# Fitting a nanobody to a YchJ-like domain

The target is a YchJ-like middle NTF2-like domain-containing protein from Campylobacterota. Its site combines a helical stretch of aromatic and acidic side chains with neighboring strands and loops.

Target sequence: MKCYCKSGLDFSECCEPILRVQKPATTALSLMRSRYSAYCLGDVNYLQATTHDHTWSDEELKFIQDWADNSLWQHLEIIESSDDIVEFKAYYIFDHVQHLHHERSTFIKINDMYKYVDGEIYEDKVKFTNNQKCICGSGVKYKRCCLPKLKK

The binder is a nanobody, numbered sequentially along its chain.

Starting sequence: QVQLQESGGGLVQPGGSLRLSCAASGRSIVRYNASWFRQAPGKEREFVATARAPFISKFYADSVQGRFTVSRDNAKNTVYLQMNSLKPEDTAVYYCAISDFYDLDPDDTYWGQGTQVTVSS

Folding the sequences together gives this model.
């Protein structure tokens, strides 16, 4: 199957080995992509393990788990990446509303392992309509692609 | 019902620092974005900074980028604004607000009463 992170690679050749801790993420970008895949899979333990110098409480982890599990993750677009920076746009649906998360994230490499440090969020003016082509890249309208996949 | 109480305001010289606190009660803020706004006399309220729930990610107005740091301690149900390199134009009443993480219900935005910050020589 194609990787959740929208790299175009098969999951087994992209994020899966990193998520299963068989290979380290060797770049900030590969860590970021693996964290996006973790959101798609609801793997909040991976998210905590790859966050530098921060420990979420049980209540915080439950919120992140609920967010990940109740969202339909549509698309990931990489705007810029470097040794320690990744700027990206993540598109998702929660409660039948399409959302955009636009962040410029900072990463650090410690003992040859990348970790997420923090990020700066941007607000974009984006209009979502049911008749537009779906942002997931299927080539069909949102109302005929991702909208029917939503839980009732 | 959630209630927000700001503290930490005061008079400071240009170049100085202040740390504002916003204590929330009545509801956990874990699921809410936490924001700071300010209003100078005769001006409209303007956005300062947001810490998104429960993430580390933050958003700043251009005028405070690099000088102010927003943070939150969800265990203490408290939001902070560290203000460094203060300028006279930072003089305002500073308000804490929490809002729905998804921005789905504008009636779920709660405001504090404000704390005065005055930057003057």
């Amino acid at each position: 199957m194609k990787c959740y992170c929208k790299s175009g690679l098969d999951f087994s050749e992209c994020c899966e080995p990193i998520l299963r801790v068989q290979k380290p993420a060797t770049t900030a970008l590969s860590l970021m992509r693996s964290r996006y895949s973790a959101y798609c899979l609801g793997d909040v333990n991976y998210l905590q393990a790859t966050t530098h110098d921060h420990t979420w409480s049980d209540e915080e982890l439950k919120f992140i788990q609920d967010w990940a599990d109740n969202s339909l993750w549509q698309h990931l677009e990489i705007i810029e990446s470097s040794d320690d920076i990744v700027e990206f746009k993540a598109y998702y649906i929660f409660d039948h509303v399409q959302h955009l998360h636009h962040e410029r994230s900072t990463f650090i490499k410690i003992n040859d392992m990348y970790k997420y440090v923090d990020g700066e969020i941007y607000e974009d003016k984006v209009k979502f309509t049911n008749n537009q082509k779906c942002i997931c890249g299927s080539g069909v309208k949102y109302k005929r692609c991702c909208l029917p996949k939503l839980k009732k | 019902q959630v209630q927000l109480q700001e503290s930490g305001g005061g008079l400071v010289q240009p170049g100085g620092s202040l740390r504002l606190s916003c204590a929330a009660s009545g509801r956990s803020i874990v699921r809410y974005n936490a924001s700071w706004f300010r209003q100078a006399p005769g001006k409209e309220r303007e956005f300062v900074a947001t810490a998104r729930a429960p993430f580390i990610s933050k958003f700043y107005a251009d005028s405070v980028q690099g000088r102010f740091t927003v943070s939150r301690d969800n265990a203490k149900n408290t939001v902070y604004l560290q203000m460094n390199s203060l300028k006279p134009e930072d003089t305002a009443v500073y308000y804490c607000a929490i809002s729905d993480f998804y921005d789905l219900d504008p009636d779920d935005t709660y405001w504090g009463q404000g704390t005065q910050v005055t930057v003057s020589s």

At the outset, the binder's CDR1 sits against the target's helical E59, E60 and F63. CDR2 runs from target I64 and W67 to the strand carrying G119 and I121, while CDR3 covers W67, Y92 and F94. Every structure and outcome here is computed, not measured. Each trial mutates the incumbent, the best design so far.

## Trial 1: S57T

Against the incumbent, the S57T variant loses on predicted affinity. In CDR2, S57 hydrogen-bonds to target E103 and rests on I121. Threonine keeps the hydroxyl, yet the variant cannot be placed reliably, so its extra methyl may crowd the position.

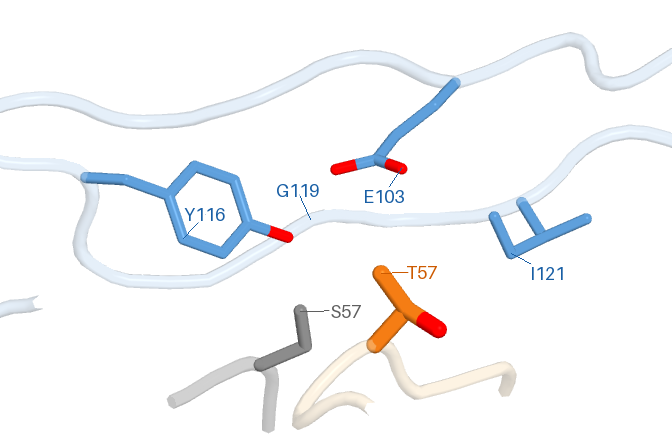
Binder S57T near target E103 and I121, with the old side chain gray, the new one orange and target residues blue. Here and below, any dashes link polar atoms that lie close in one sampled model; the text counts only contacts that most of the models share.

## Trial 2: R31N

R31N bears examining because it severely impairs predicted binding. R31, in CDR1, lies against target F63. The variant has no trustworthy pose, but asparagine plausibly lacks the reach to cover that ring, and it removes a positive charge from an acidic neighborhood.

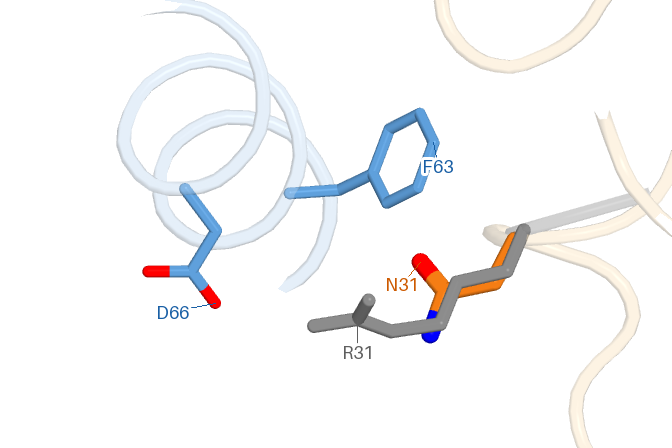
Binder R31N with target F63 and D66.

## Trial 3: P54I, F55P, Y102W

Modelling P54I, F55P and Y102W together places the variant below the incumbent. In CDR2, P54 and F55 share the target's F63, I64 and W67; in CDR3, Y102 touches W67, Y92, F94 and H99. Moving a proline could reshape CDR2, and tryptophan needs more room, but the placement is uncertain and no mutation can be singled out.

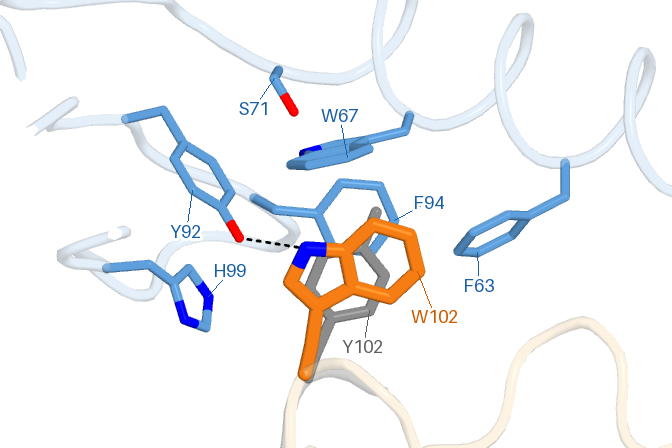
Binder Y102W among target W67, Y92, F94 and H99.

## Trial 4: S57Y

When S57Y is applied, binding is expected to weaken sharply. No dependable pose emerges to show what becomes of serine's hydrogen bond to target E103. Taken with threonine, the result suggests a tight space that suits only a small side chain.

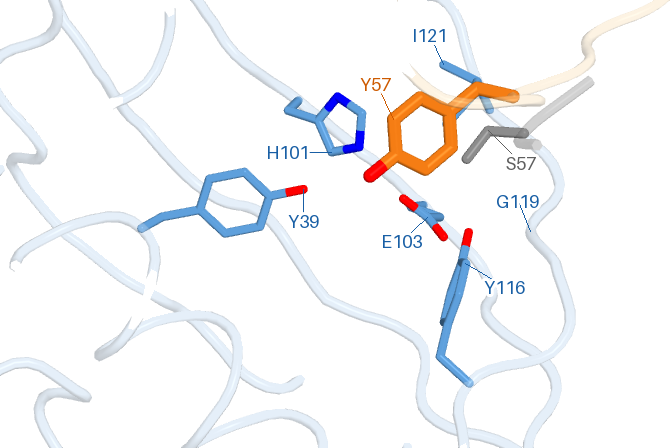
Binder S57Y with target H101, E103, Y116 and I121.

## Trial 5: S28T

I'd call S28T about neutral for predicted binding. Both hydroxyls at this CDR1 position hydrogen-bond to target E59, which probably explains the tie, although binder V30 loses touch with F63. Serine stays.

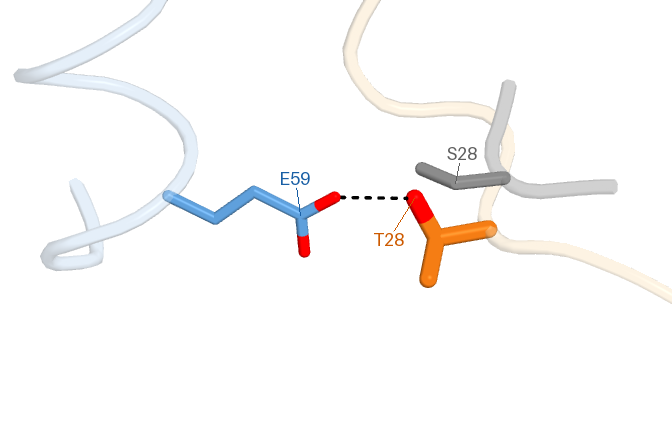
Binder S28T beside target E59.

## Trial 6: P54V, I56R, K58R

With P54V, I56R and K58R, all in CDR2, predicted binding goes up. V54 keeps proline's contacts with target F63 and I64 and adds E60. I56 lay against H54, Y116 and D118; R56 trades H54 for V117 and hydrogen-bonds to the backbones of V117 and G119. R58 preserves lysine's backbone pairing with G119 and I121 and adds a salt bridge to D118.

Arginine makes chemical sense along this acidic strand, though the credit belongs to the trio. All three carry forward.

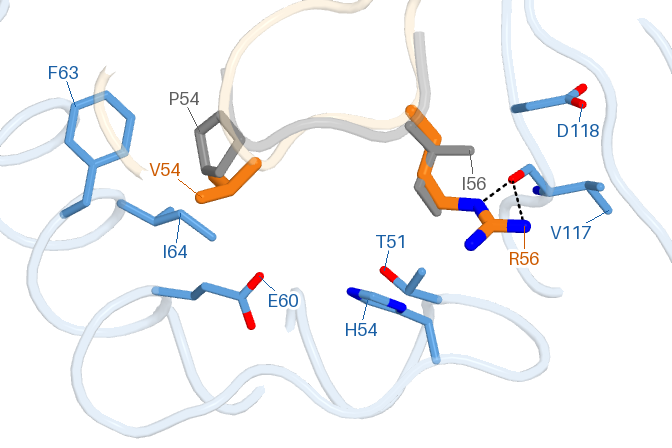
Binder I56R and P54V with target E60, F63, I64, V117 and D118.

## Trial 7: F55Y, F101P, Y102R

Against the new incumbent, the F55Y, F101P, Y102R variant loses heavily on predicted affinity. The pose shifts. Y55 leaves phenylalanine's partners, target F63, I64 and W67, for T51, W56, Y116 and a hydrogen bond to R35. In CDR3, P101 still touches F63 and W67, and R102 retains tyrosine's packing partners. New salt bridges form elsewhere, but apparently cannot offset the rearrangement, whose cause is not isolated.

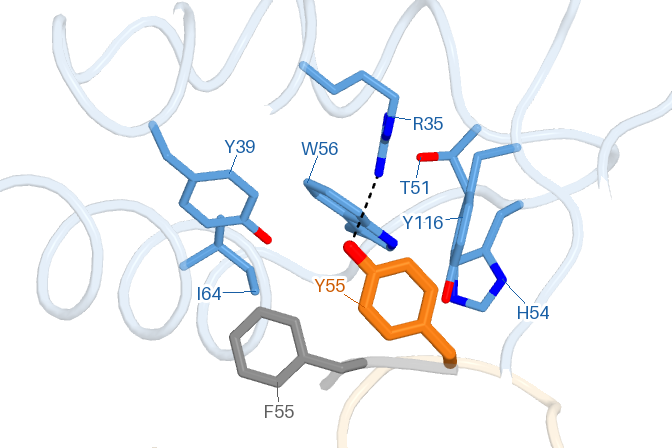
Binder F55Y with target R35, T51, W56 and Y116.

## Trial 8: Y102F

Y102F, which removes only a hydroxyl, impairs predicted binding. Y102 now lies against target F63, W67 and F94; phenylalanine gives up F63 and picks up Y92 and H99. Binder F55 also loses F63, and R56 loses its backbone bond to G119. The hydroxyl may help position the ring, though the incumbent shows no hydrogen bond from it.

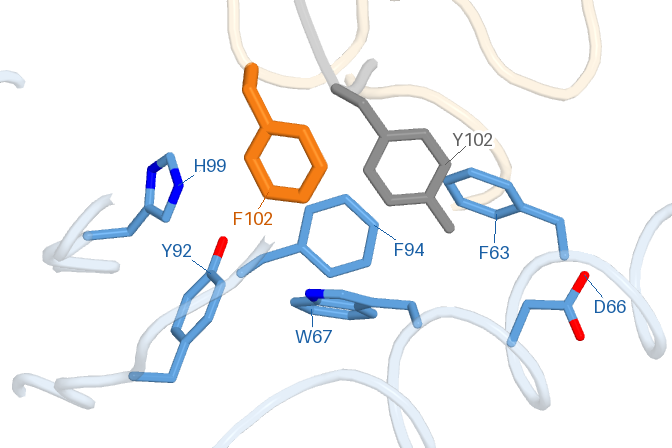
Binder Y102F among target F63, W67, Y92, F94 and H99.

## Trial 9: A53M

The prediction for A53M places it far below the incumbent. This CDR2 alanine sits against target F63. Methionine yields no credible pose, and my inference is that there is too little room between loop and helix for a long side chain.

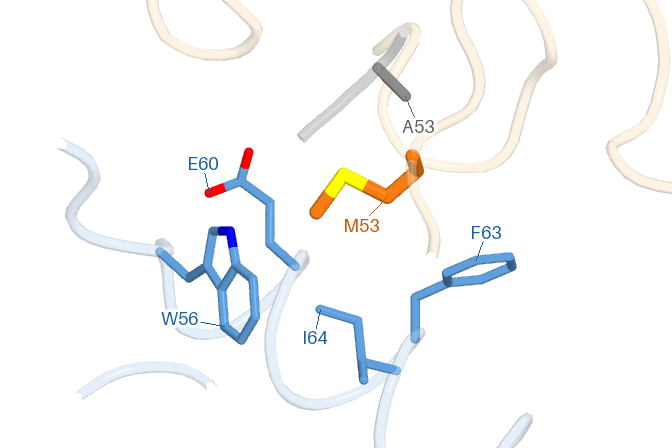
Binder A53M near target W56, E60, F63 and I64.

## Trial 10: S28R

When S28R is applied, the modelled interaction weakens. Serine's hydrogen bond to target E59 becomes a salt bridge, which looks attractive. However, binder R56 loses its backbone bond to G119, framework Q65 its bond to E120, and Y102 its contact with F63. Accommodating the long arginine may cost more than the charge pair returns.

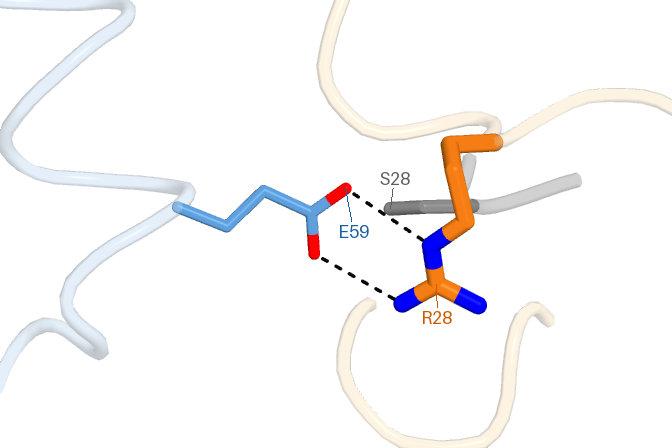
Binder S28R beside target E59.

## Trial 11: F101V

I'd call F101V a winner for predicted binding. The CDR3 phenylalanine touched target F63 and W67; valine touches F63 and F94. Meanwhile binder V54 reaches W67, and F55 leaves F63 and gains W73 and Y92. The smaller side chain seems to let CDR2 settle further into the aromatic cluster. V101 carries forward.

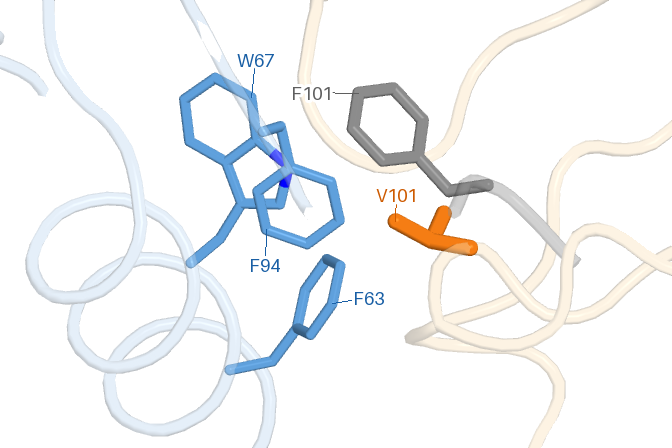
Binder F101V with target F63, W67 and F94.

## Trial 12: R52D

With R52D, predicted binding goes up. Both residues at this CDR2 position touch target I121, so the direct contact explains little. The change is at binder R56, which leaves T51, Y116 and V117 and forms a salt bridge with E60. Reversing a charge in this arginine-rich loop may favor that arrangement. D52 joins the incumbent.

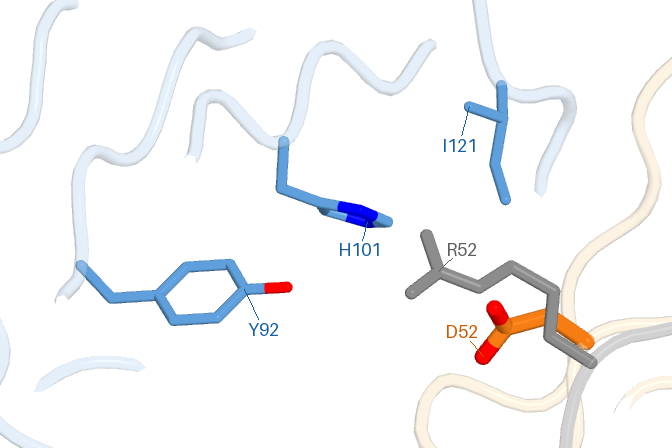
Binder R52D with target Y92, H101 and I121.

## Trial 13: V30H

Against the incumbent, the V30H variant loses badly on predicted affinity. Histidine touches the same target residues as the CDR1 valine: E59, E60 and F63. But binder S28 loses its hydrogen bond to E59, and R56 its salt bridge to E60. The bulkier ring probably disturbs both glutamates.

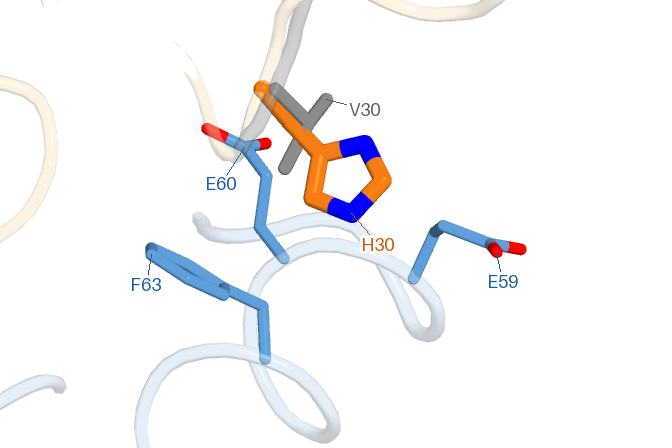
Binder V30H against target E59, E60 and F63.

## Trial 14: F55N

F55N bears examining because it greatly impairs predicted binding. F55 now nestles among target Y39, W67, W73, Y92 and H101. The variant cannot be positioned with confidence, but a short polar amide seems a poor substitute for a phenyl ring in such aromatic surroundings.

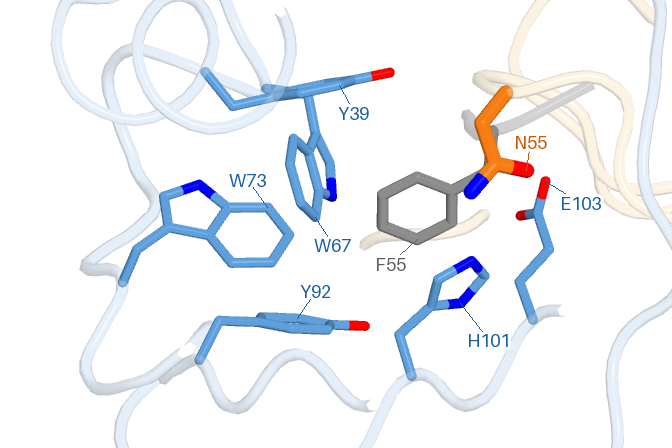
Binder F55N, laid onto the earlier design's pose, among target Y39, W67, W73, Y92 and H101.

## Trial 15: F55Q, R58V, Y102H

Modelling F55Q, R58V and Y102H together places the variant far below the incumbent, with no reliable pose. Glutamine removes the ring from the aromatic pocket, and valine cannot form a salt bridge with target D118. Histidine replaces a tyrosine that now packs against F63 and F94 and hydrogen-bonds to D66 and the W67 backbone. Any of these could contribute.

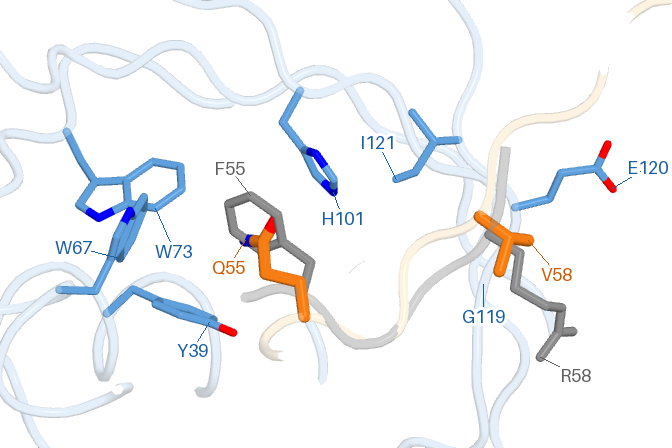
Binder F55Q and R58V, laid onto the earlier design's pose, with target W67, W73, G119 and I121.

## What the predictions favor

The best design comes from trial 12 and carries R52D, P54V, I56R, K58R and F101V. It is predicted to bind far better than the start, with a confidently modelled interface.

Final sequence: QVQLQESGGGLVQPGGSLRLSCAASGRSIVRYNASWFRQAPGKEREFVATADAVFRSRFYADSVQGRFTVSRDNAKNTVYLQMNSLKPEDTAVYYCAISDVYDLDPDDTYWGQGTQVTVSS

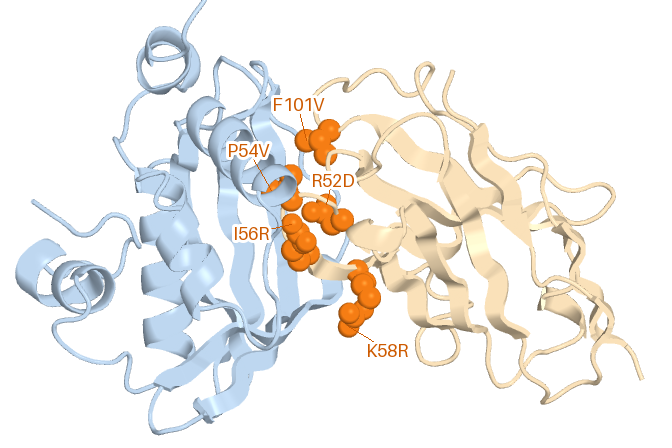
The final complex, with the target pale blue, the binder pale orange and side chains that differ from the start as orange spheres.

The predictions favor a binder anchored by CDR2. They want phenylalanine at 55 in the target's aromatic pocket, a small serine at 57 for E103, and backbone pairing from 58 to G119 and I121. Arginines at 56 and 58 meet E60 and D118, although they arrived together with V54 and their separate worth is unknown. Aspartate is preferred to arginine at 52.

Around target F63, the models favor compact hydrophobic residues at binder 30, 53 and 101, alongside the long R31 and the tyrosine at 102. A small hydroxyl at 28 suits E59.

The changes to avoid are extra bulk at 30, 53 or 57, a polar amide at 55, asparagine at 31 and loss of the hydroxyl at 102. As S28R shows, even a new salt bridge can come with weaker predicted binding when other contacts give way.